The starting design is an antibody Fv set against the alpha subunit of a 2-oxoacid:acceptor oxidoreductase from Bacteroidota.

Target: MYGDKDDAELLIVGFGSTFGHLYSAMEELRAKGRKAAIAQFKYINPLPANTSEVLKRYPKVVVAEQNMGQLATYLRSKVDGFVPEQFNQVKGQPFVVSELVEAFGRMFTD

Starting design: VH: QVQLQQSDAELVKPGASVKISCKASGYTFTNAQIHWVKQKPEQGLEWIGYIELKDGNTKYNEKFKGKATLTADKSSSTAYMQLNSLTSEDSAVYFCKMRRPSYWGQGTTLTVSS VL: DIVMTQSQKFMSTSLGNRVSVTCKASQNVYSFLAWFQQKPGQSPKTLIYSGDRRASGVPDRFTGSGSGTDFTLTINNVQSEDLAEYFCQQNYDFPLTFGGGTKLEIK

The two are predicted to dock like this:
């Protein structure tokens, strides 16, 4: 867990190699006064014991992945009542930080 | 429903200081940002800064550093803005605004007159 | 500082019409833009946040659109109570900055 762990408005969830771009987007949002945190999974089978607690702690959660939403679907199947926002990129390219900032920025309530 | 109640209008002399209050009620979120905005008819709206009620953390518009000091009392959910060394340029309506959720106070009119 | 420009200082319309208020940022603010309504003698009221999201209690005849540098507030089916001044504000980068305002008059 990185970022505003105690008071984040938005939790960004990723898996594996996406971390660098997700972290950069989180840090840009934080530098501009937004409260955000990131939870990056290394292993999802089995899920860490505290997964449900972490995913339900925050007002809004986005699952960001480079596919059609496989991680979000898996987490919904394992965590009762978990319905996250999704950012799915099916382009065979790394995330673009500015696109992440645009998408995640829309998820903050003002 | 959230409400922001500001202190009453002030009439003061140049060189004095004032402290404007903004009390939040009906609020349930633990770390609200209270923003302060200055409005003059000919200069429009200017952002002064914000304070986080939970932590006391502040951010200031550089234009207002040294003029405005933001404080908060977490136990009473009240934010304060102190304006120092008042001149006629400080005569304005000052609003507090909660960011999350988004609500505005009723405004506090400050008149600086010799 | 990011300059927010509302090129239309005054606009006049009739009941039931559609009006669009424009706002231009001097640099990319993504979707970090809000619209406020201020009626004469009142405090501002938040209409739109995040470029296109209506605040609670705001009628759906108010819509926000745009991203980046060019933003529009559209008021459909204008009502007599929409007599007000409308401001945009970017909340992407410090200092937060407002547009100069657009006064809407109803014939």
């Amino acid at each position: 867990m990185y970022g505003d762990k105690d008071d984040a408005e938005l939790l960004i969830v990723g898996f594996g190699s996406t971390f660098g771009h997700l972290y950069s987007a989180m840090e840009e949002l934080r530098a501009k006064g937004r409260k955000a945190a990131i939870a990056q999974f290394k292993y999802i089978n089995p899920l860490p014991a505290n997964t449900s607690e972490v995913l339900k702690r925050y007002p809004k959660v986005v699952v960001a992945e480079q596919n059609m939403g496989q991680l979000a679907t898996y987490l919904r199947s394992k965590v009762d009542g978990f319905v996250p926002e999704q950012f799915n990129q099916v382009k065979g390219q790394p995330f673009v930080v500015s696109e992440l900032v645009e998408a995640f920025g829309r998820m903050f309530t003002d | 429903q959230v409400q922001l109640q500001q202190s009453d209008a002030e009439l003061v002399k140049p060189g004095a200081s004032v402290k404007i209050s903004c009390k939040a009620s009906g609020y349930t979120f633990t770390n609200a940002q209270i923003h302060w905005v200055k409005q003059k008819p000919e200069q429009g709206l200017e952002w002064i800064g914000y304070i986080e009620l939970k932590d006391g953390n502040t951010k200031y518009n550089e234009k207002f550093k040294g003029k405005a000091t933001l404080t908060a009392d977490k136990s009473s959910s009240t934010a304060y803005m102190q304006l120092n060394s008042l001149t006629s340029e400080d005569s304005a309506v000052y609003f507090c605004k909660m960011r999350r959720p988004s609500y505005w106070g009723q405004g506090t009119t400050l008149t600086v007159s010799s | 500082d990011i300059v927010m420009t509302q090129s239309q200082k005054f606009m006049s319309t009739s009941l039931g019409n559609r009006v669009s208020v424009t706002c231009k940022a001097s640099q990319n603010v993504y979707s970090f833009l809000a619209w406020f309504q201020q009626k004469p003698g009142q405090s501002p009221k938040t209409l739109i946040y995040s470029g296109d999201r209506r605040a609670s209690g705001v009628p759906d005849r108010f819509t926000g659109s745009g991203s980046g540098t060019d933003f529009t507030l559209t008021i459909n089916n204008v009502q007599s109570e929409d007599l007000a001044e409308y401001f945009c504000q970017q909340n992407y980068d410090f200092p937060l900055t407002f547009g100069g305002g657009t006064k809407l008059e109803i014939k």

Residues are numbered sequentially along each chain. All structures and outcomes here are computed predictions, judged at the interface, and none is measured.

Light-chain Y30 and F32 rest on the target's helices, while light-chain Y92, D93 and F94 gather around target K32. The heavy chain meets target D7, E9, K35 and D110 through polar and charged side chains. Each candidate is compared with the reference, the best design so far.

## Heavy-chain 101

Should heavy-chain P101K bind worse than the starting design? No, it is predicted to bind better. This CDR-H3 proline has no steady target contact, whereas lysine forms a backbone-to-backbone hydrogen bond with target T109. Proline lacks an amide hydrogen and restricts the loop, so the gain may owe more to the backbone than to charge. This becomes the reference.

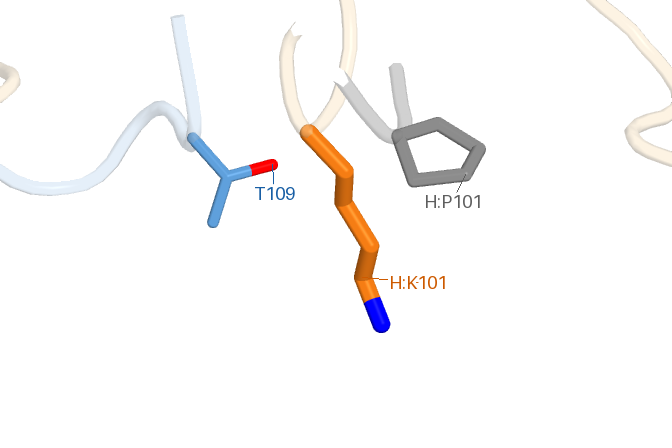
Heavy-chain P101K beside target T109, with the old side chain gray, the new one orange and the target blue. Only one of the repeated predictions is pictured each time, with dashes for its possible hydrogen bonds; only those that persist from model to model count as bonds in the text.

## Heavy-chain 100

Does heavy-chain R100P damage the interface? No, predicted binding holds. Arginine lies against target E9 and P59 and forms a salt bridge with E9. Proline keeps only the E9 packing, so the bridge seems dispensable. The reference stays.

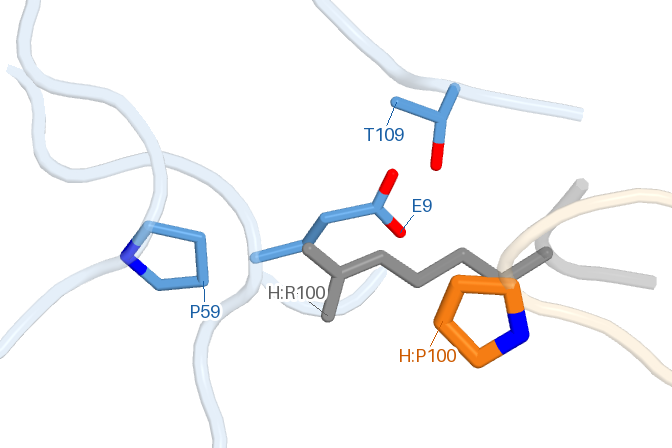
Heavy-chain R100P with target E9, P59 and T109.

## Light-chain 49, 50 and 94

If only improvements are kept, does light-chain Y49K/S50N/F94V qualify? It doesn't; predicted binding falls sharply. Framework position 49 keeps target D110 but loses T109, and the hydrogen bond at 50 moves from target R106 to F108. Valine in CDR-L3 loses phenylalanine's hold on target K32 and G33. Removing two aromatic surfaces may explain the drop, though no change is isolated.

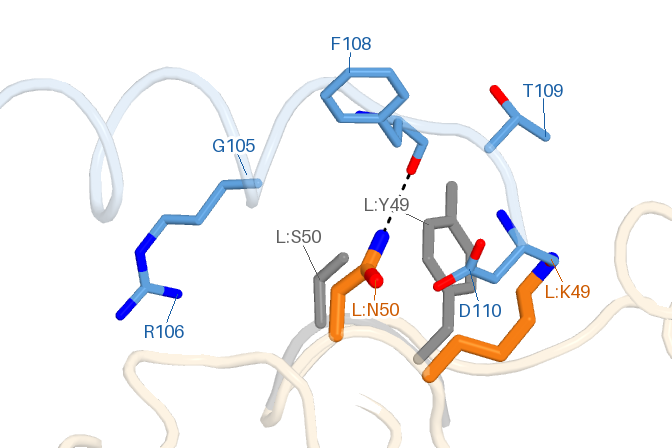
Light-chain Y49K/S50N with target R106, F108, T109 and D110.

## Heavy-chain 99

Should heavy-chain R99K bind worse than the reference? Yes, it is predicted to. Lysine in CDR-H3 loses arginine's salt bridge to target D110 yet remains near the like-charged target R34. Positive charge alone seems insufficient; arginine's longer reach and broad guanidinium group probably matter.

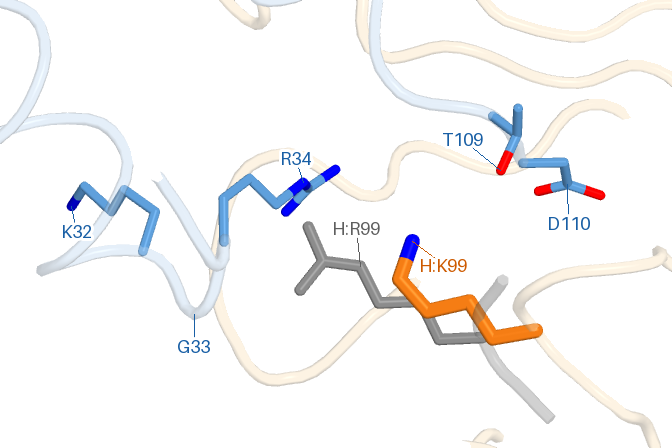
Heavy-chain R99K with target R34, T109 and D110.

## Heavy-chain 52 and 102, light-chain 53

Does heavy-chain E52D/S102G with light-chain R53K harm the interface? No, it likely benefits predicted binding. In CDR-H2, aspartate keeps the salt bridge to target K35, though near the like-charged target D7, and heavy-chain D55 gains its own bridge to K35. Glycine gives up only a glancing contact with target D110. In CDR-L2, lysine trades a hydrogen bond to the backbone of target R106 for packing, and escapes the like charge of target K60. Credit cannot be divided, and all three enter the reference.

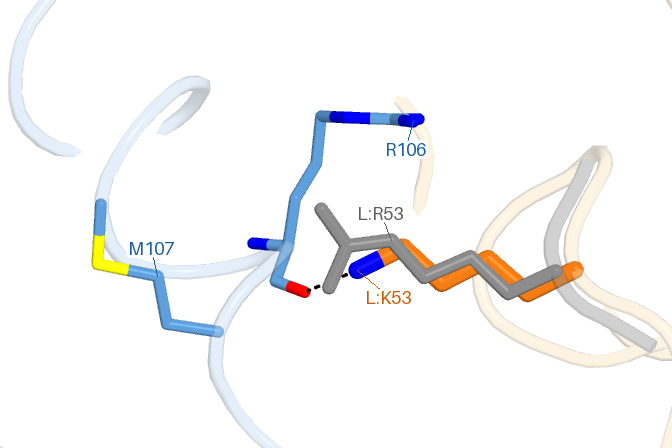
Light-chain R53K with target R106 and M107.

## Heavy-chain 101, light-chain 32 and 50

Does heavy-chain K101Y with light-chain F32Y/S50E earn a place? It doesn't; predicted binding is far lower. Heavy-chain Y101 still lies against target T109. Light-chain Y32 bonds to the backbone of target V101 but leaves L29. Light-chain E50 bonds to target F108 and T109 but brings negative charge near D110. Lost hydrophobic packing and repulsion may outweigh the new hydrogen bonds.

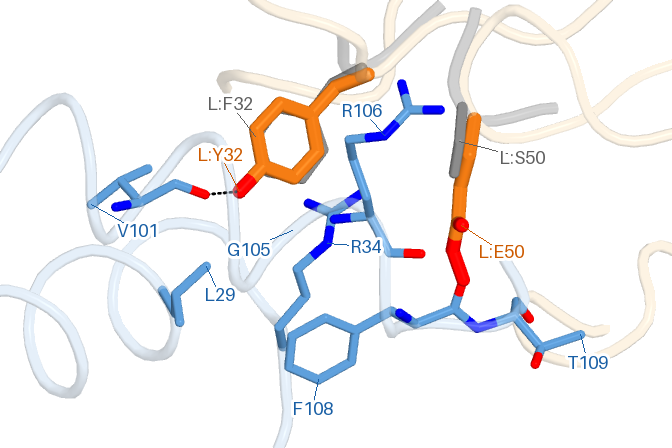
Light-chain F32Y/S50E with target L29, R34, V101, R106 and F108.

## Light-chain 55

Should light-chain A55H weaken binding? No, it is predicted to match the reference. Neither side chain makes steady target contact from this CDR-L2 position, and alanine stays.

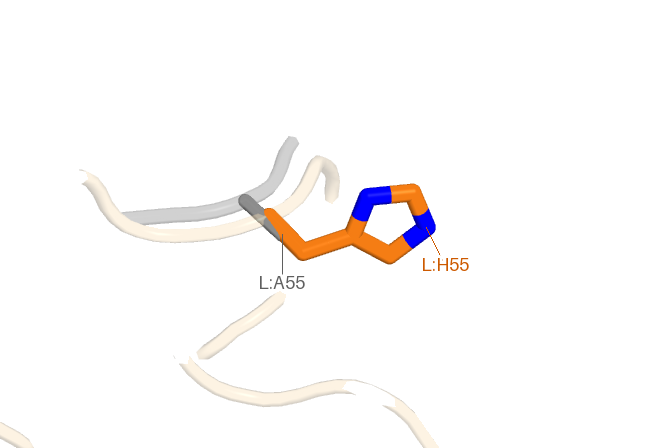
Light-chain A55H, with no target residue close enough to draw.

## Heavy-chain 100 again

Is heavy-chain R100Q harmful? No, predicted binding holds. In this reference, arginine rests against target T109, while glutamine only brushes E9 and T109. As with proline, losing the charge seems to cost little. The reference stays.

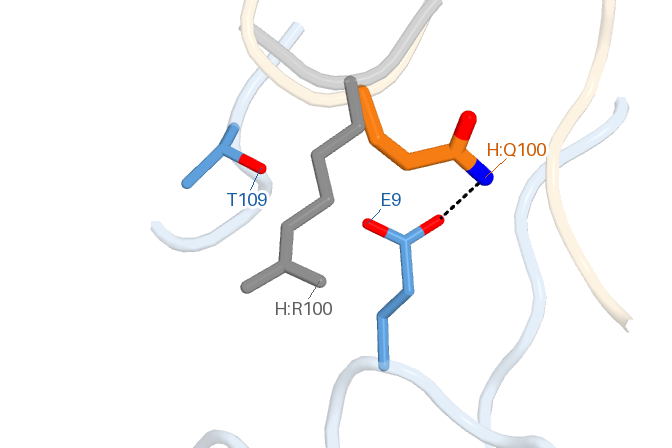
Heavy-chain R100Q with target E9 and T109.

## Heavy-chain 31, light-chain 31 and 96

Does heavy-chain N31S with light-chain S31A/L96N qualify as an improvement? It qualifies; predicted binding goes up. Serine in CDR-H1 drops a hydrogen bond to target E9. Alanine in CDR-L1 drops those to target E102 but stays against R106. Light-chain 96 has no steady contact either way, and heavy-chain D52 loses its bridge to target K35. These contacts do not explain the gain. All three changes join the reference.

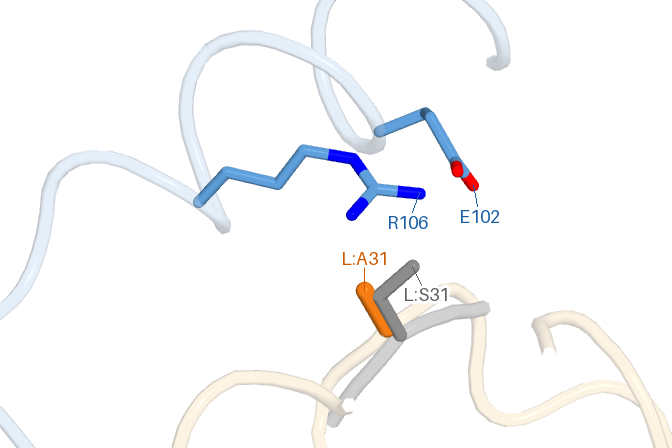
Light-chain S31A with target E102 and R106.

## Light-chain 32

Should light-chain F32G bind worse than the reference? Yes, far worse in the prediction. The CDR-L1 phenylalanine sits against target L29, R34 and G105, and glycine loses all of this. The ring appears to be an anchor, filling space that target G105 leaves open by having no side chain.

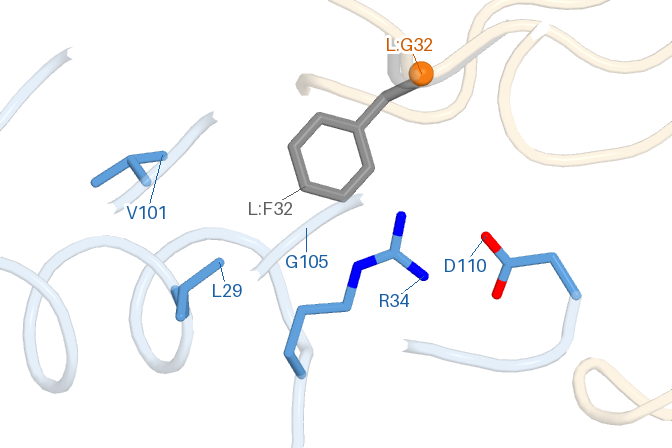
Light-chain F32G with target L29, R34 and G105.

## Heavy-chain 57

Does heavy-chain N57Q damage the interface? No, predicted binding is unchanged. Both amides only graze target K35 from CDR-H2, so the extra length seems to add nothing. Asparagine stays.

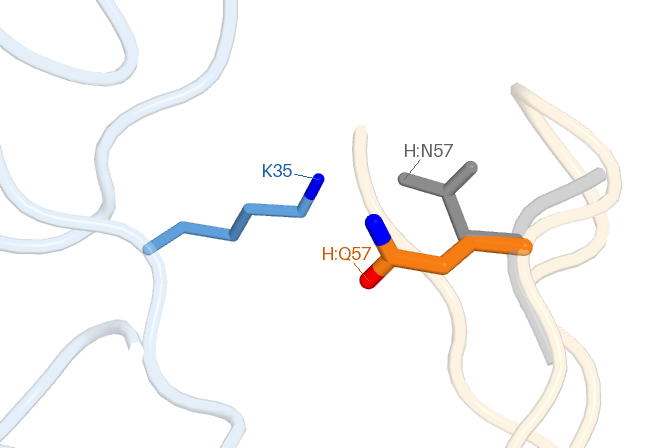
Heavy-chain N57Q beside target K35.

## Heavy-chain 99 again

Is heavy-chain R99H worth keeping as an improvement? It isn't; predicted binding drops steeply. Arginine now forms salt bridges with both target E9 and D110. Histidine, shorter and mostly neutral, manages only a hydrogen bond to E9. Pairing with those acids evidently outweighs any repulsion from target R34.

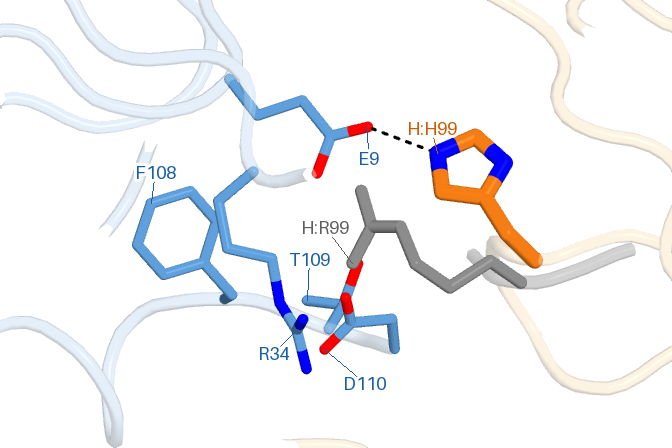
Heavy-chain R99H with target E9, R34 and D110.

## Heavy-chain 99, light-chain 30 and 31

Should heavy-chain R99N with light-chain Y30K/A31V bind worse? Yes, it is expected to trail the reference. Asparagine loses both salt bridges. In CDR-L1, lysine gains a bridge to target E28 but leaves S98, and valine extends its packing to target E102 and G105. Given the single changes at heavy-chain 99, losing arginine is the likeliest cause.

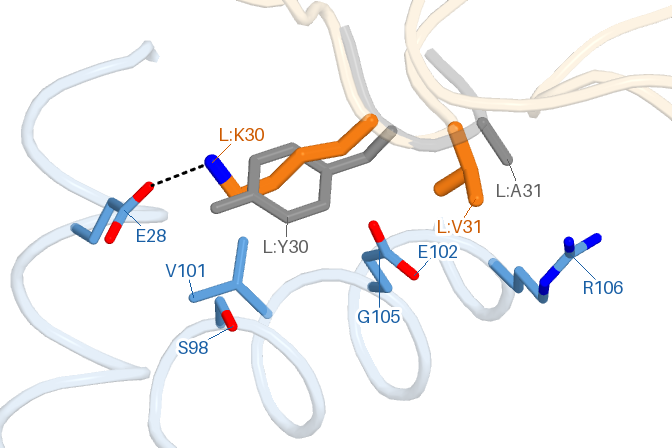
Light-chain Y30K/A31V with target E28, S98, E102, G105 and R106.

## Heavy-chain 30

Does heavy-chain T30N hurt the interface? No, predicted binding holds. This CDR-H1 threonine touches target D7 and bonds to its backbone. Asparagine instead bonds to the backbone of target A8 and touches P59, apparently an even trade. Threonine stays.

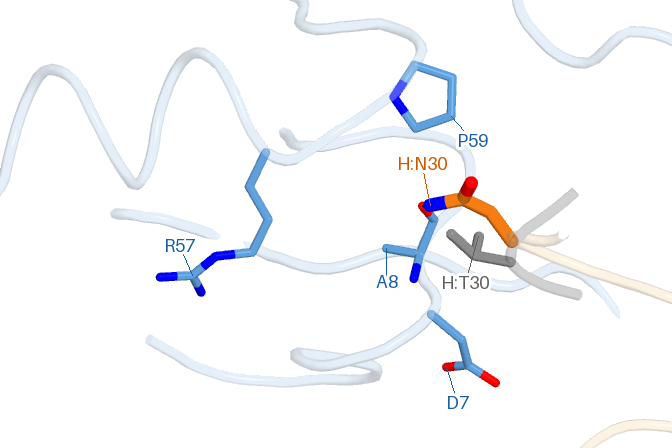
Heavy-chain T30N with target D7, A8 and P59.

## Heavy-chain 100, light-chain 50 and 52

Does heavy-chain R100H with light-chain S50T/D52A make the cut? It doesn't; predicted binding goes down. Histidine exchanges the salt bridge to target E9 for contact with T109, on which heavy-chain K101 stops packing. Threonine engages target R106 and F108 more closely than serine, while alanine loses a faint R106 contact. Since heavy-chain 100 tolerates other replacements, the lost bridge is a doubtful explanation, and the cause remains unclear.

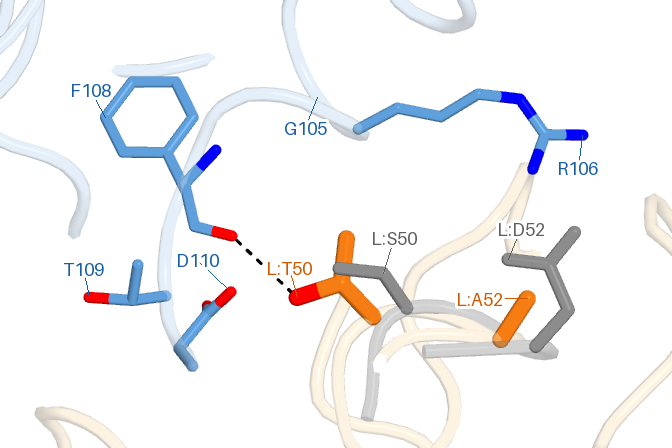
Light-chain S50T/D52A with target G105, R106 and F108.

## Heavy-chain 50 and 99, light-chain 93

Should heavy-chain Y50Q/R99Y with light-chain D93P bind worse than the reference? Yes, predicted binding is much weaker. Heavy-chain 50 only skims target G33 either way. Tyrosine at 99 reaches target E9 and D110 but cannot form salt bridges, and proline in CDR-L3 loses the bridge to target K32. Heavy-chain K101 also lets go of target T109. The lost charge pairs probably contribute together.

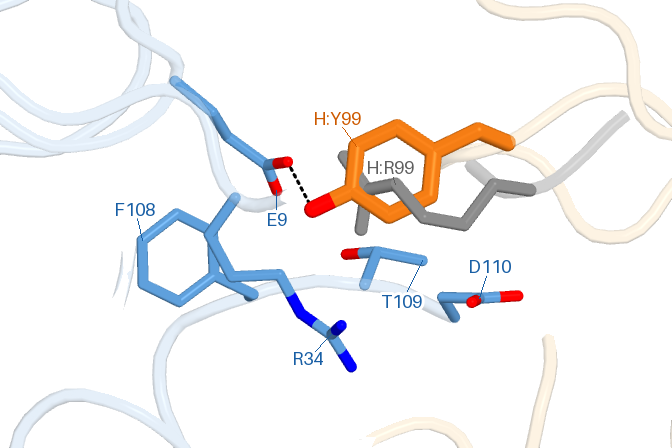
Heavy-chain R99Y with target E9, R34 and D110.

## Heavy-chain 102, light-chain 49 and 50

Does heavy-chain G102D with light-chain Y49V/S50T damage the interface? Yes, predicted binding suffers. Aspartate finds no steady contact, and threonine settles against target R106. Valine keeps target D110 but loses tyrosine's contact with T109, which heavy-chain K101 also releases. A looser grip on the target's tail is a plausible cause.

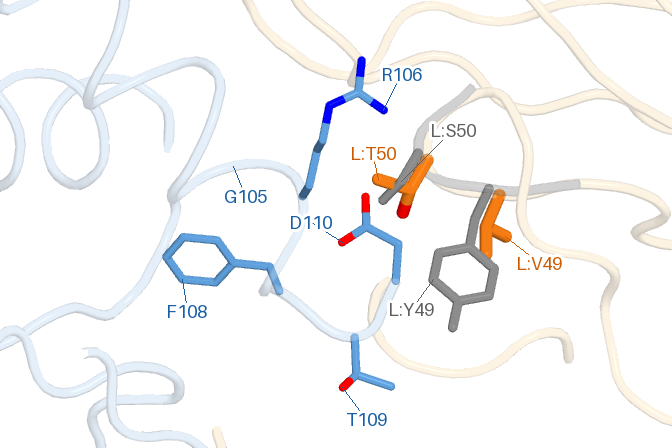
Light-chain Y49V/S50T with target R106, T109 and D110.

## What this target wants

The best design carries heavy-chain N31S/E52D/P101K/S102G and light-chain S31A/R53K/L96N. It is predicted to bind far better than the start, with a confidently modelled interface.

Final design: VH: QVQLQQSDAELVKPGASVKISCKASGYTFTSAQIHWVKQKPEQGLEWIGYIDLKDGNTKYNEKFKGKATLTADKSSSTAYMQLNSLTSEDSAVYFCKMRRKGYWGQGTTLTVSS VL: DIVMTQSQKFMSTSLGNRVSVTCKASQNVYAFLAWFQQKPGQSPKTLIYSGDKRASGVPDRFTGSGSGTDFTLTINNVQSEDLAEYFCQQNYDFPNTFGGGTKLEIK

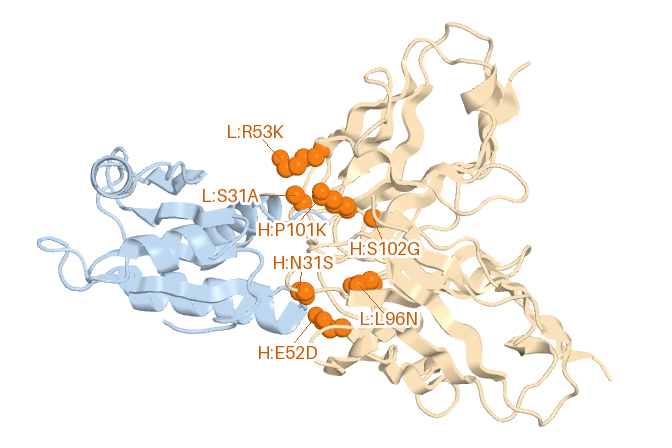
The whole final complex, with the target pale blue, the binder pale orange and side chains that differ from the start as orange spheres.

The predictions most clearly favor arginine at heavy-chain 99, pairing with target E9 and D110, and phenylalanine at light-chain 32, against target L29, R34 and G105. They also favor lysine over proline at heavy-chain 101, where the backbone bonds to target T109.

Grouped changes give weaker support for keeping light-chain Y49 over the target's tail, Y30 on its helix, and D93 and F94 around target K32. A small serine at light-chain 50 is the safer choice, since every candidate replacing it fares worse, though always alongside other changes.

Heavy-chain 30, 57 and 100 and light-chain 55 tolerate the single changes tried, without predicted gain. The predictions argue against replacing the key arginine, even with lysine, removing aromatic packing, or assuming that more hydrogen bonds make a better interface.